A histidine stands out on one of this target's strands, with a ring that can both form hydrogen bonds and lie against nonpolar side chains. The target is a winged helix-turn-helix domain-containing protein from Gammaproteobacteria, possibly a single domain of it, and the binder is a nanobody. Every structure and outcome here is a model's prediction, and none comes from an assay.

Target sequence: MNRKHLSNASANAQRKRLLEALKSLGAVNTLYARDRLNIMAPAPRVKELREQGHLIHTDRISITDQNGFLHRNVARYVLIQLAGEKTEK

Starting nanobody: QVQLQESGGGLVAAGGSLRLSCAASGNTSGLVAMGWYRQAPGKERELVASITNDGSTNYADSVKGRFTISRDNAKNTVYLAMASLKPEDTAVYYCAAYVIRILDAGGVKAKVNNYWGQGTQVTVSS

Predicted structure:
């Protein structure tokens, strides 16, 4: 049974898309992750990125979508620093 | 805009403990995370531990189980409790603070500015 390996490959692809969006935008919310990145559950992916050493902040925001509907308590993930990024003082 | 004051470094015997403190002052609006880095002589600066305002933590593998990061948000102060210290932990420890700036009305784009302290020496004798 290869179900575990298929899940890891799918999660790996999701992590790559999520990290690239975080690098490009600085922040990604759950609605964006679902609608634009095809990531239905970004929280486990963010946990995995943190385990890889990326410093990511989570807060909650309200967003009015393009149809005028208000979404409350939407998680926003903010990339603070990439794993292994060197900083000079 | 943000100034960081570290304290608590010093000389300690192997197996011992120290507690580092770092207080952020100035314009702390948008402060979302603080952390500790260390740099040993001849080595590159490395992350030790970080903590976000929402309480999420990250630790370097080499310190897991021995070091604990914590925060007092009312004082904008972060702490690093270091236990079971080893000679390999000898380094200058630097406090870091991360301040978010939201770049768009929807809150989707953000930029993070980093601020650093002057460092505090930790020396672990064998």
């Amino acid at each position: 049974m290869n179900r575990k390996h298929l899940s890891n490959a799918s999660a790996n692809a999701q992590r790559k898309r999520l990290l690239e969006a975080l690098k490009s935008l600085g922040a990604v919310n759950t609605l964006y992750a679902r609608d634009r990145l095809n990531i239905m559950a970004p929280a486990p992916r963010v946990k995995e990125l943190r385990e890889q050493g990326h410093l990511i902040h989570t807060d909650r925001i309200s967003i009015t979508d393009q149809n005028g509907f208000l979404h409350r308590n939407v998680a926003r993930y903010v990339l603070i620093q990439l794993a292994g990024e060197k900083t000079e003082k | 805009q943000v100034q960081l004051q570290e304290s608590g470094g010093g000389l300690v015997a192997a197996g011992g403990s120290l507690r580092l403190s770092c207080a952020a002052s100035g314009n702390t609006s948008g402060l979302v995370a603080m952390g500790w880095y260390r740099q040993a002589p001849g080595k590159e600066r490395e992350l030790v531990a970080s903590i976000t305002n929402d309480g999420s933590t990250n630790y370097a593998d080499s310190v897991k189980g021995r070091f604990t990061i914590s925060r007092d948000n009312a004082k904008n102060t972060v702490y690093l409790a270091m236990a079971s210290l080893k000679p390999e932990d000898t380094a200058v420890y630097y406090c870091a603070a991360y301040v978010i700036r939201i770049l768009d009305a929807g809150g989707v784009k953000a930029k993070v500015n980093n601020y650093w302290g002057q460092g505090t020496q930790v020396t672990v004798s064998s």

Residues are numbered sequentially along each chain, not by an antibody scheme. At the start, the nanobody's CDR1 and CDR2 loops meet that histidine, the target's H57. CDR3 reaches the target's L25, R76, V78, I80 and Q81, while the framework lies along its C-terminal tail. Each trial makes one swap in the incumbent, the best nanobody so far.

Problem: In CDR3, the backbone of A110 hydrogen-bonds to the backbone of the target's L25. What does A110G do?

Solution: Predicted binding is much stronger, and this variant becomes the incumbent. G110 keeps the bond. The binder's L47 gains a backbone bond with the target's K86, and its D54 gains hydrogen bonds to H57, while contacts from G107, V112 and W116 disappear. Glycine's small size and backbone freedom may let the whole nanobody settle more comfortably.

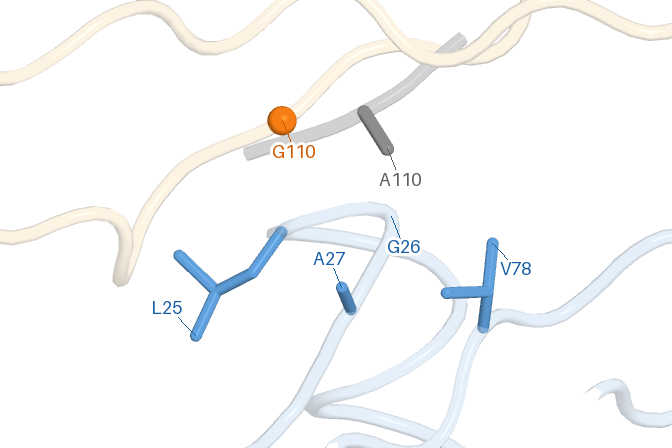
A110G near the target's L25, G26, A27 and V78, with the old side chain gray, the new one orange and target residues blue. These views use one predicted model apiece and draw its polar contacts as dashes; only those that persist from model to model count as bonds in the text.

Problem: N114, in CDR3, hydrogen-bonds to E88 in the target's tail. How does N114H fare?

Solution: By the model, the variant is far less likely to bind, and it cannot be placed reliably on the target. Histidine can donate a hydrogen bond too, but its larger ring probably fails to reproduce the amide's geometry.

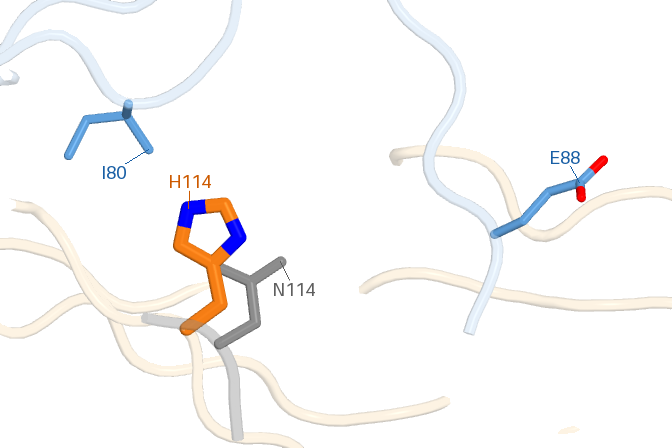
N114H with the target's I80 and E88.

Problem: T52, in CDR2, rests against the target's L55 and H57. What follows from T52L?

Solution: The swap is expected to reduce affinity sharply. No dependable complex emerges. Although leucine is a natural partner for another leucine, it reaches farther than threonine and may crowd this strand.

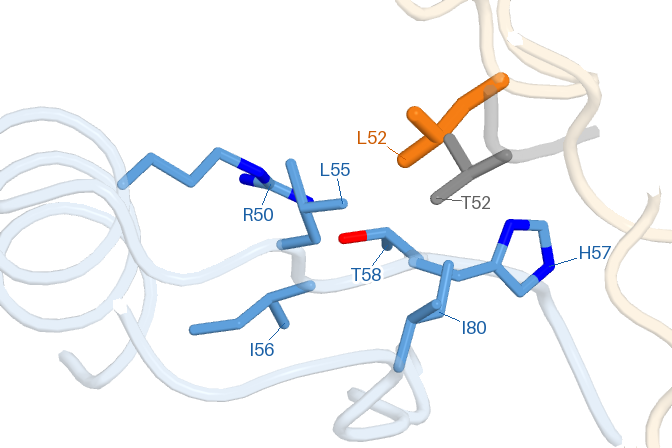
T52L beside the target's L55, I56, H57 and T58.

Problem: S50, also in CDR2, hydrogen-bonds to the target's Q81. What is the effect of S50R?

Solution: Predicted binding is far weaker, and the model settles on no convincing arrangement. A long, charged arginine probably has too little room where a small hydroxyl meets the glutamine.

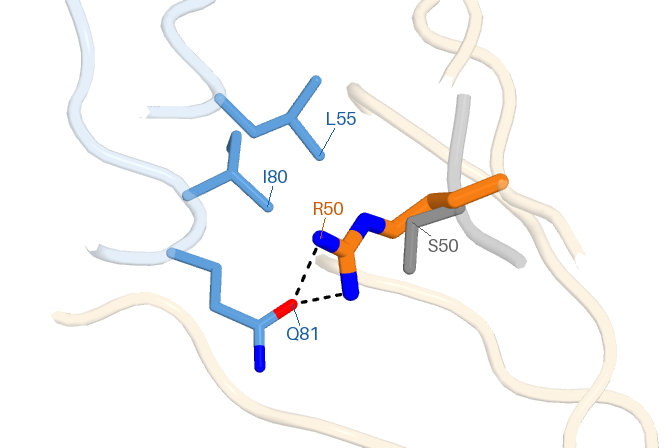
S50R near the target's L55, I80 and Q81.

Problem: V108, in CDR3, leans on Y32 in a target helix. What happens with V108G?

Solution: This is predicted to diminish binding greatly, leaving the nanobody's position uncertain. Glycine offers no side chain to the aromatic ring, and it may loosen the loop as well.

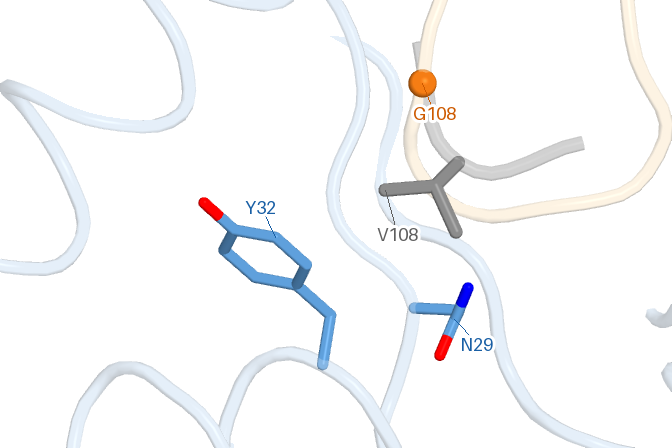
V108G with the target's N29 and Y32.

Problem: D54, in CDR2, forms a salt bridge with the target's R50, and both touches and hydrogen-bonds to H57 and T58. How does D54G compare?

Solution: The model finds the variant much less likely to bind. The nanobody moves, G54 only grazes the target's D59, and contacts with I80, K86 and L55 are lost. The carboxylate seems to anchor CDR2, pairing with a positive charge while also holding the strand.

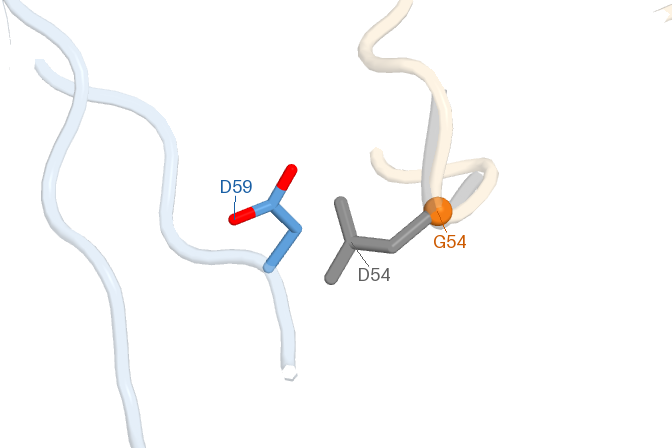
D54G near the target's D59, with the old binder laid onto the new pose.

Problem: Y98, in CDR3, lies against the target's I80 and hydrogen-bonds to Q81. What comes of Y98H?

Solution: A large drop in affinity is expected. H98 still meets I80, but the bond to Q81 goes and the nanobody repositions. The binder's G106 gains a bond to the target's N29, while A33, L47 and T52 each lose a contact. The shorter ring probably cannot reach as far as tyrosine's hydroxyl.

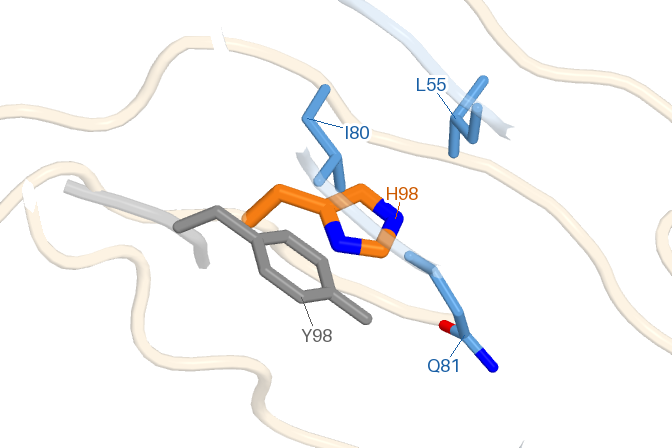
Y98H beside the target's L55, I80 and Q81.

Problem: S56, in CDR2, hydrogen-bonds to the target's R50. What does S56T change?

Solution: Predicted binding becomes much weaker, with no trustworthy placement of the nanobody. Threonine keeps the hydroxyl, so the contacts do not readily explain a loss this large. Its extra methyl might disturb the loop.

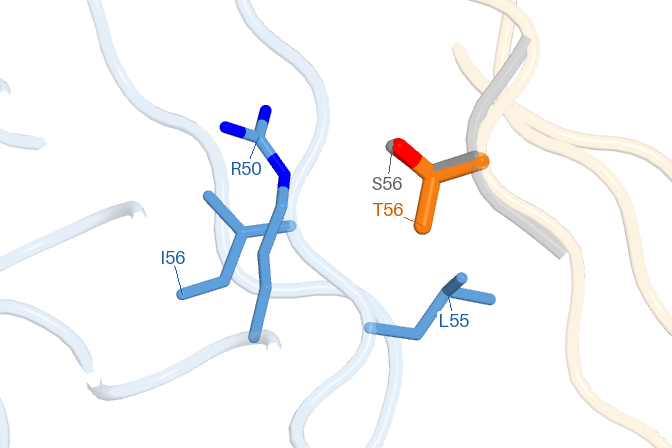
S56T near the target's R50, L55 and I56, with the variant laid onto the earlier design's pose.

Problem: I100, in CDR3, sits against V78 on a target strand. How does I100D turn out?

Solution: By the model, binding is far less likely, and the complex is left unresolved. Aspartate brings a charge to a nonpolar contact. The cost of shedding its water probably outweighs any attraction to the target's nearby R76.

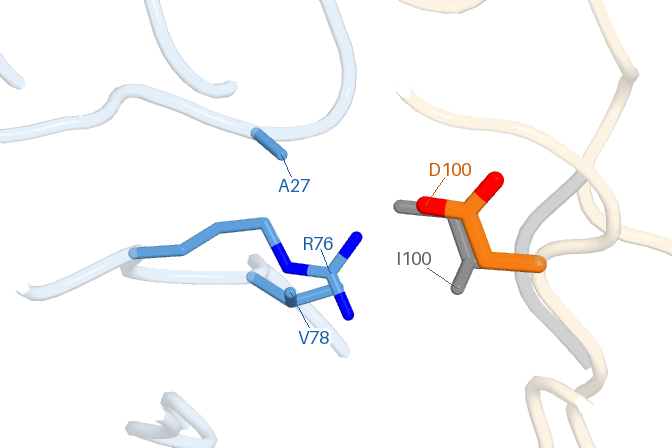
I100D with the target's A27, R76 and V78, the variant laid onto the earlier design's pose.

Problem: The binder's Y98 still touches the target's I80 and bonds to Q81. What about Y98Q?

Solution: The swap is predicted to diminish binding severely. Q98 merely brushes I80 and makes no bond to Q81. The binder's E44 picks up the target's K86, but A33, L47 and T52 lose contacts. A flexible amide appears to replace neither the ring's broad surface nor its well-placed hydroxyl.

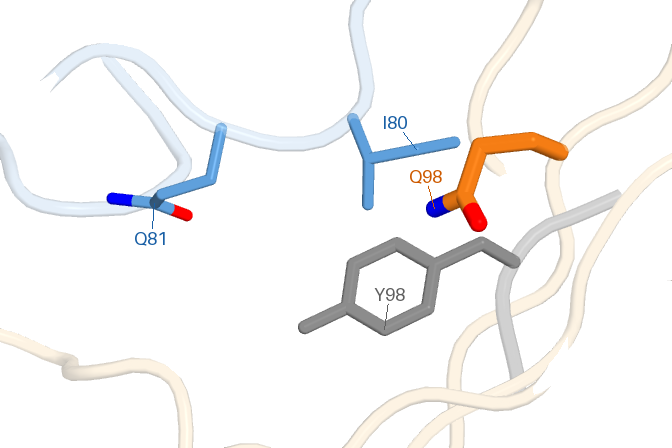
Y98Q beside the target's I80 and Q81.

Problem: K109, in CDR3, rests on the target's L25. What is the result of K109V?

Solution: It is expected to enhance affinity, and the variant takes over as the incumbent. The nanobody shifts, and V109 meets the target's Y32. The binder's Y98 now bonds to the backbone of I80, I100 touches R76, and Y37 trades its bond to Q81 for contact with T87. Its V32 and A33 lose their contacts with H57 and I80. A compact nonpolar side chain plausibly suits the aromatic ring, though the rearrangement makes the cause hard to isolate.

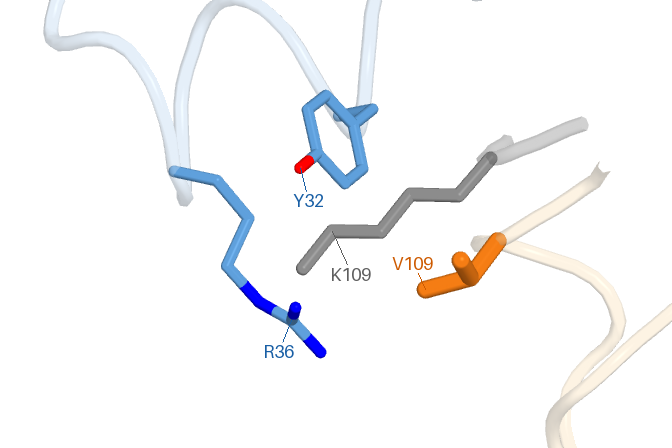
K109V near the target's Y32 and R36, with the old binder laid onto the new pose.

Problem: The binder's V108 now touches the target's L31 and Y32, and its backbone bonds to N29. What does V108T do?

Solution: Predicted binding is weaker. T108 retains only Y32, and the binder's Y98 loses its bond to the I80 backbone. Threonine has valine's shape with a hydroxyl in place of a methyl, which suggests that this spot prefers a nonpolar surface.

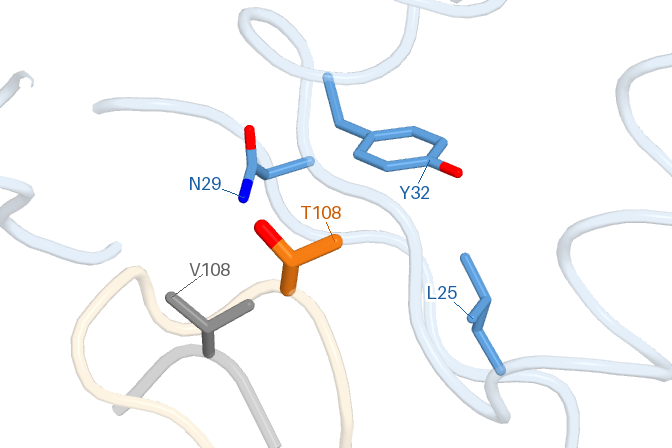
V108T with the target's L25, N29 and Y32, the old binder laid onto the new pose.

Problem: In this incumbent, Y98 lies against the target's I80 and hydrogen-bonds to its backbone. How does Y98F fare?

Solution: The variant is much less likely to bind, according to the model. F98 keeps the I80 contact without the bond. The binder's V32 and Y37 regain H57 and Q81, while its K111 leaves L25. Since only the hydroxyl is removed, the ring alone appears insufficient.

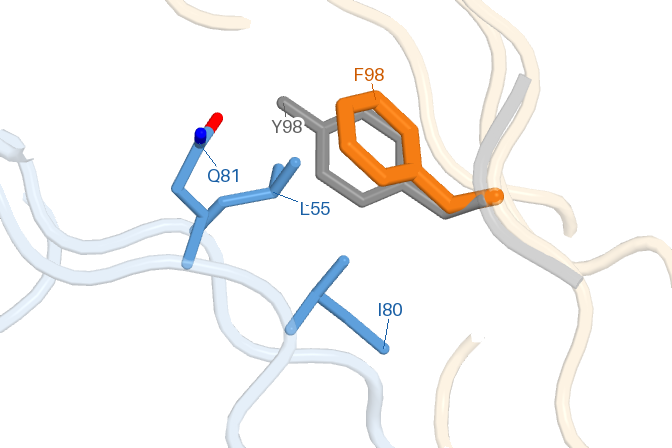
Y98F near the target's L55, I80 and Q81, with the old binder laid onto the new pose.

Problem: The binder's I100 now touches the target's R76. What follows from I100L?

Solution: This is predicted to boost binding, and it is carried into a new incumbent. As the nanobody adjusts, L100 spans the target's A27, R76 and V78. The binder's V32, A33 and Y37 recover H57, I80 and Q81, while the Y37 contact with T87 and the bonds to N29 and the I80 backbone go. Leucine branches farther from the backbone than isoleucine and probably fills this patch better.

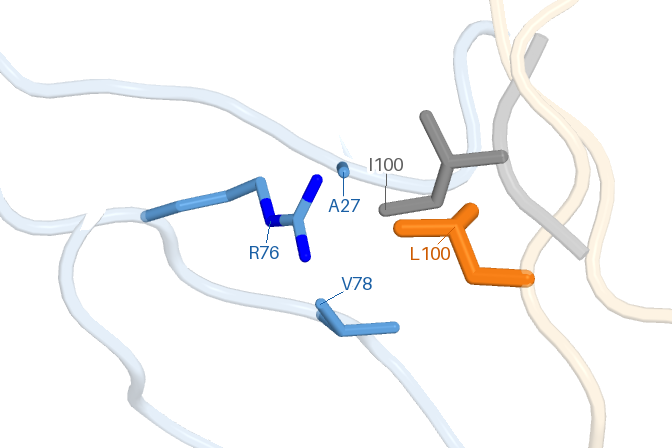
I100L beside the target's A27, R76 and V78.

Problem: D104, in CDR3, has no lasting contact with the target. What is the effect of D104S?

Solution: The swap is expected to reduce affinity. S104 also stays clear of the target, yet the binder's L47 loses its backbone bond with K86, and W116 moves from E88 to T87. Direct contacts do not explain this. Loop shape or attraction to the positively charged target may be involved.

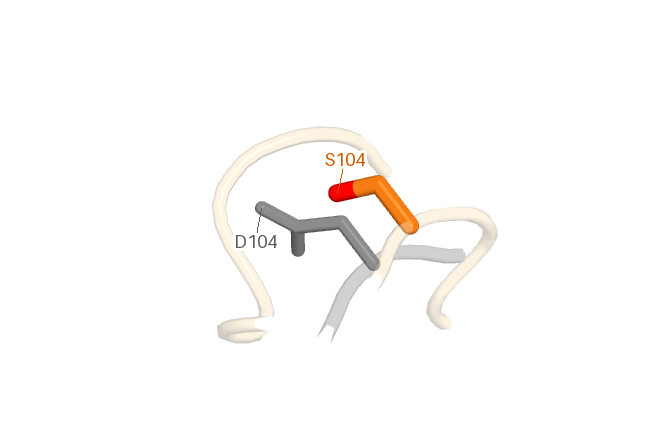
D104S, with no target residue close enough to be drawn.

Problem: The binder's V32, in CDR1, sits against the target's H57. What happens with V32Y?

Solution: Predicted binding falls steeply, and the model offers no firm placement. Tyrosine can stack with histidine, but here it is probably too large for the space that valine occupies.

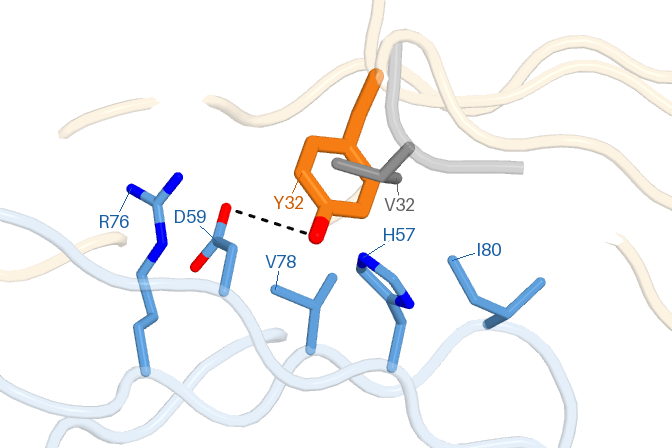
V32Y among the target's H57, D59, R76, V78 and I80.

Problem: At the same contact between the binder's V32 and the target's H57, how does V32H compare?

Solution: It is predicted to diminish binding heavily, again without a reliable complex. Both rings are bulkier and more polar than valine, so the position seems to call for something small and nonpolar.

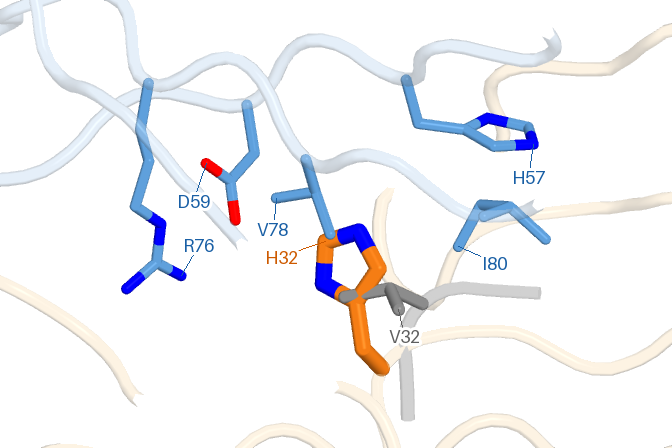
V32H among the target's H57, D59, R76, V78 and I80.

Problem: The binder's Y98 once more touches the target's I80 and bonds to Q81. What does Y98H do in the present incumbent?

Solution: By the model, it is far less likely to bind. H98 keeps I80 but not the bond to Q81. The binder's L47 and S50 also let go of Q81, and the backbone bond with K86 is lost, while R45 and W116 gain T87. Every replacement tried for Y98 loses its hydrogen bond, suggesting that the hydroxyl's reach helps seat the surrounding residues.

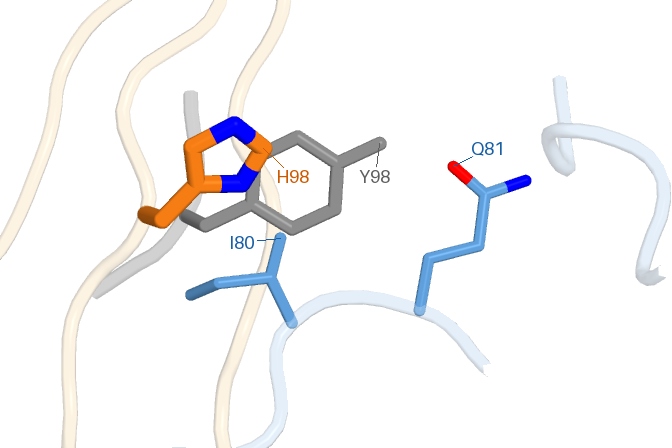
Y98H beside the target's I80 and Q81.

Problem: The binder's V108 currently rests on the target's Y32. What comes of V108A?

Solution: Predicted binding is weaker, although A108 still reaches Y32. A lone methyl presumably covers less of the ring, which fits the predicted losses with glycine and the more polar threonine.

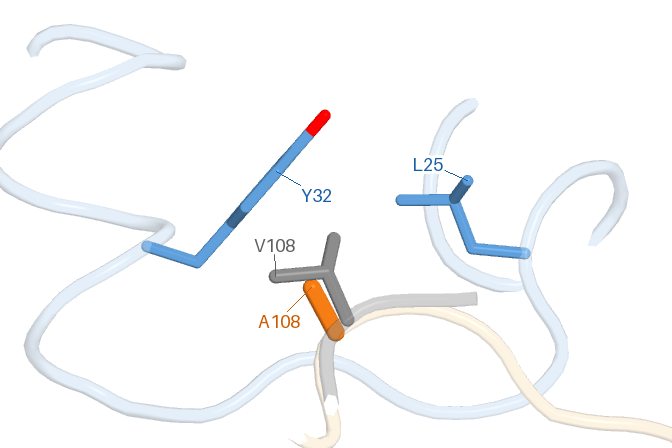
V108A with the target's L25 and Y32.

The best design overall carries A110G/K109V/I100L, all in CDR3. Its predicted binding is much stronger than that of the starting nanobody, and its interface is modelled with confidence.

Final nanobody: QVQLQESGGGLVAAGGSLRLSCAASGNTSGLVAMGWYRQAPGKERELVASITNDGSTNYADSVKGRFTISRDNAKNTVYLAMASLKPEDTAVYYCAAYVLRILDAGGVVGKVNNYWGQGTQVTVSS

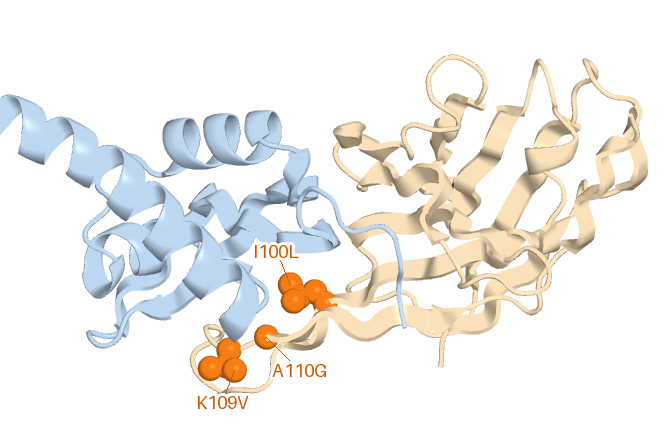
The final complex, with the target pale blue, the binder pale orange and the side chains that differ from the start as orange spheres.

Against this target, the predictions favor closely fitted nonpolar side chains in CDR1 and CDR3. These are valine at binder position 32 against H57, leucine at 100 over A27, R76 and V78, and valine at 108 against the target's Y32. Valine is preferred to lysine at 109, and glycine to alanine at 110, where the backbone bonds with L25.

They also favor precisely placed polar groups. The binder's Y98 supplies a ring for I80 and a hydroxyl for Q81, and D54 ties R50 to the strand bearing H57 and T58. Small hydroxyl residues suit binder positions 50, 52 and 56, and asparagine at 114 meets the target's E88. D104 is best kept despite its lack of steady contact.

The changes to avoid, by the model, are extra bulk at 32, 50, 52, 56 or 114, a negative charge at 100, a smaller or more polar residue at 108, and loss of the carboxylate at 54 or the tyrosine at 98.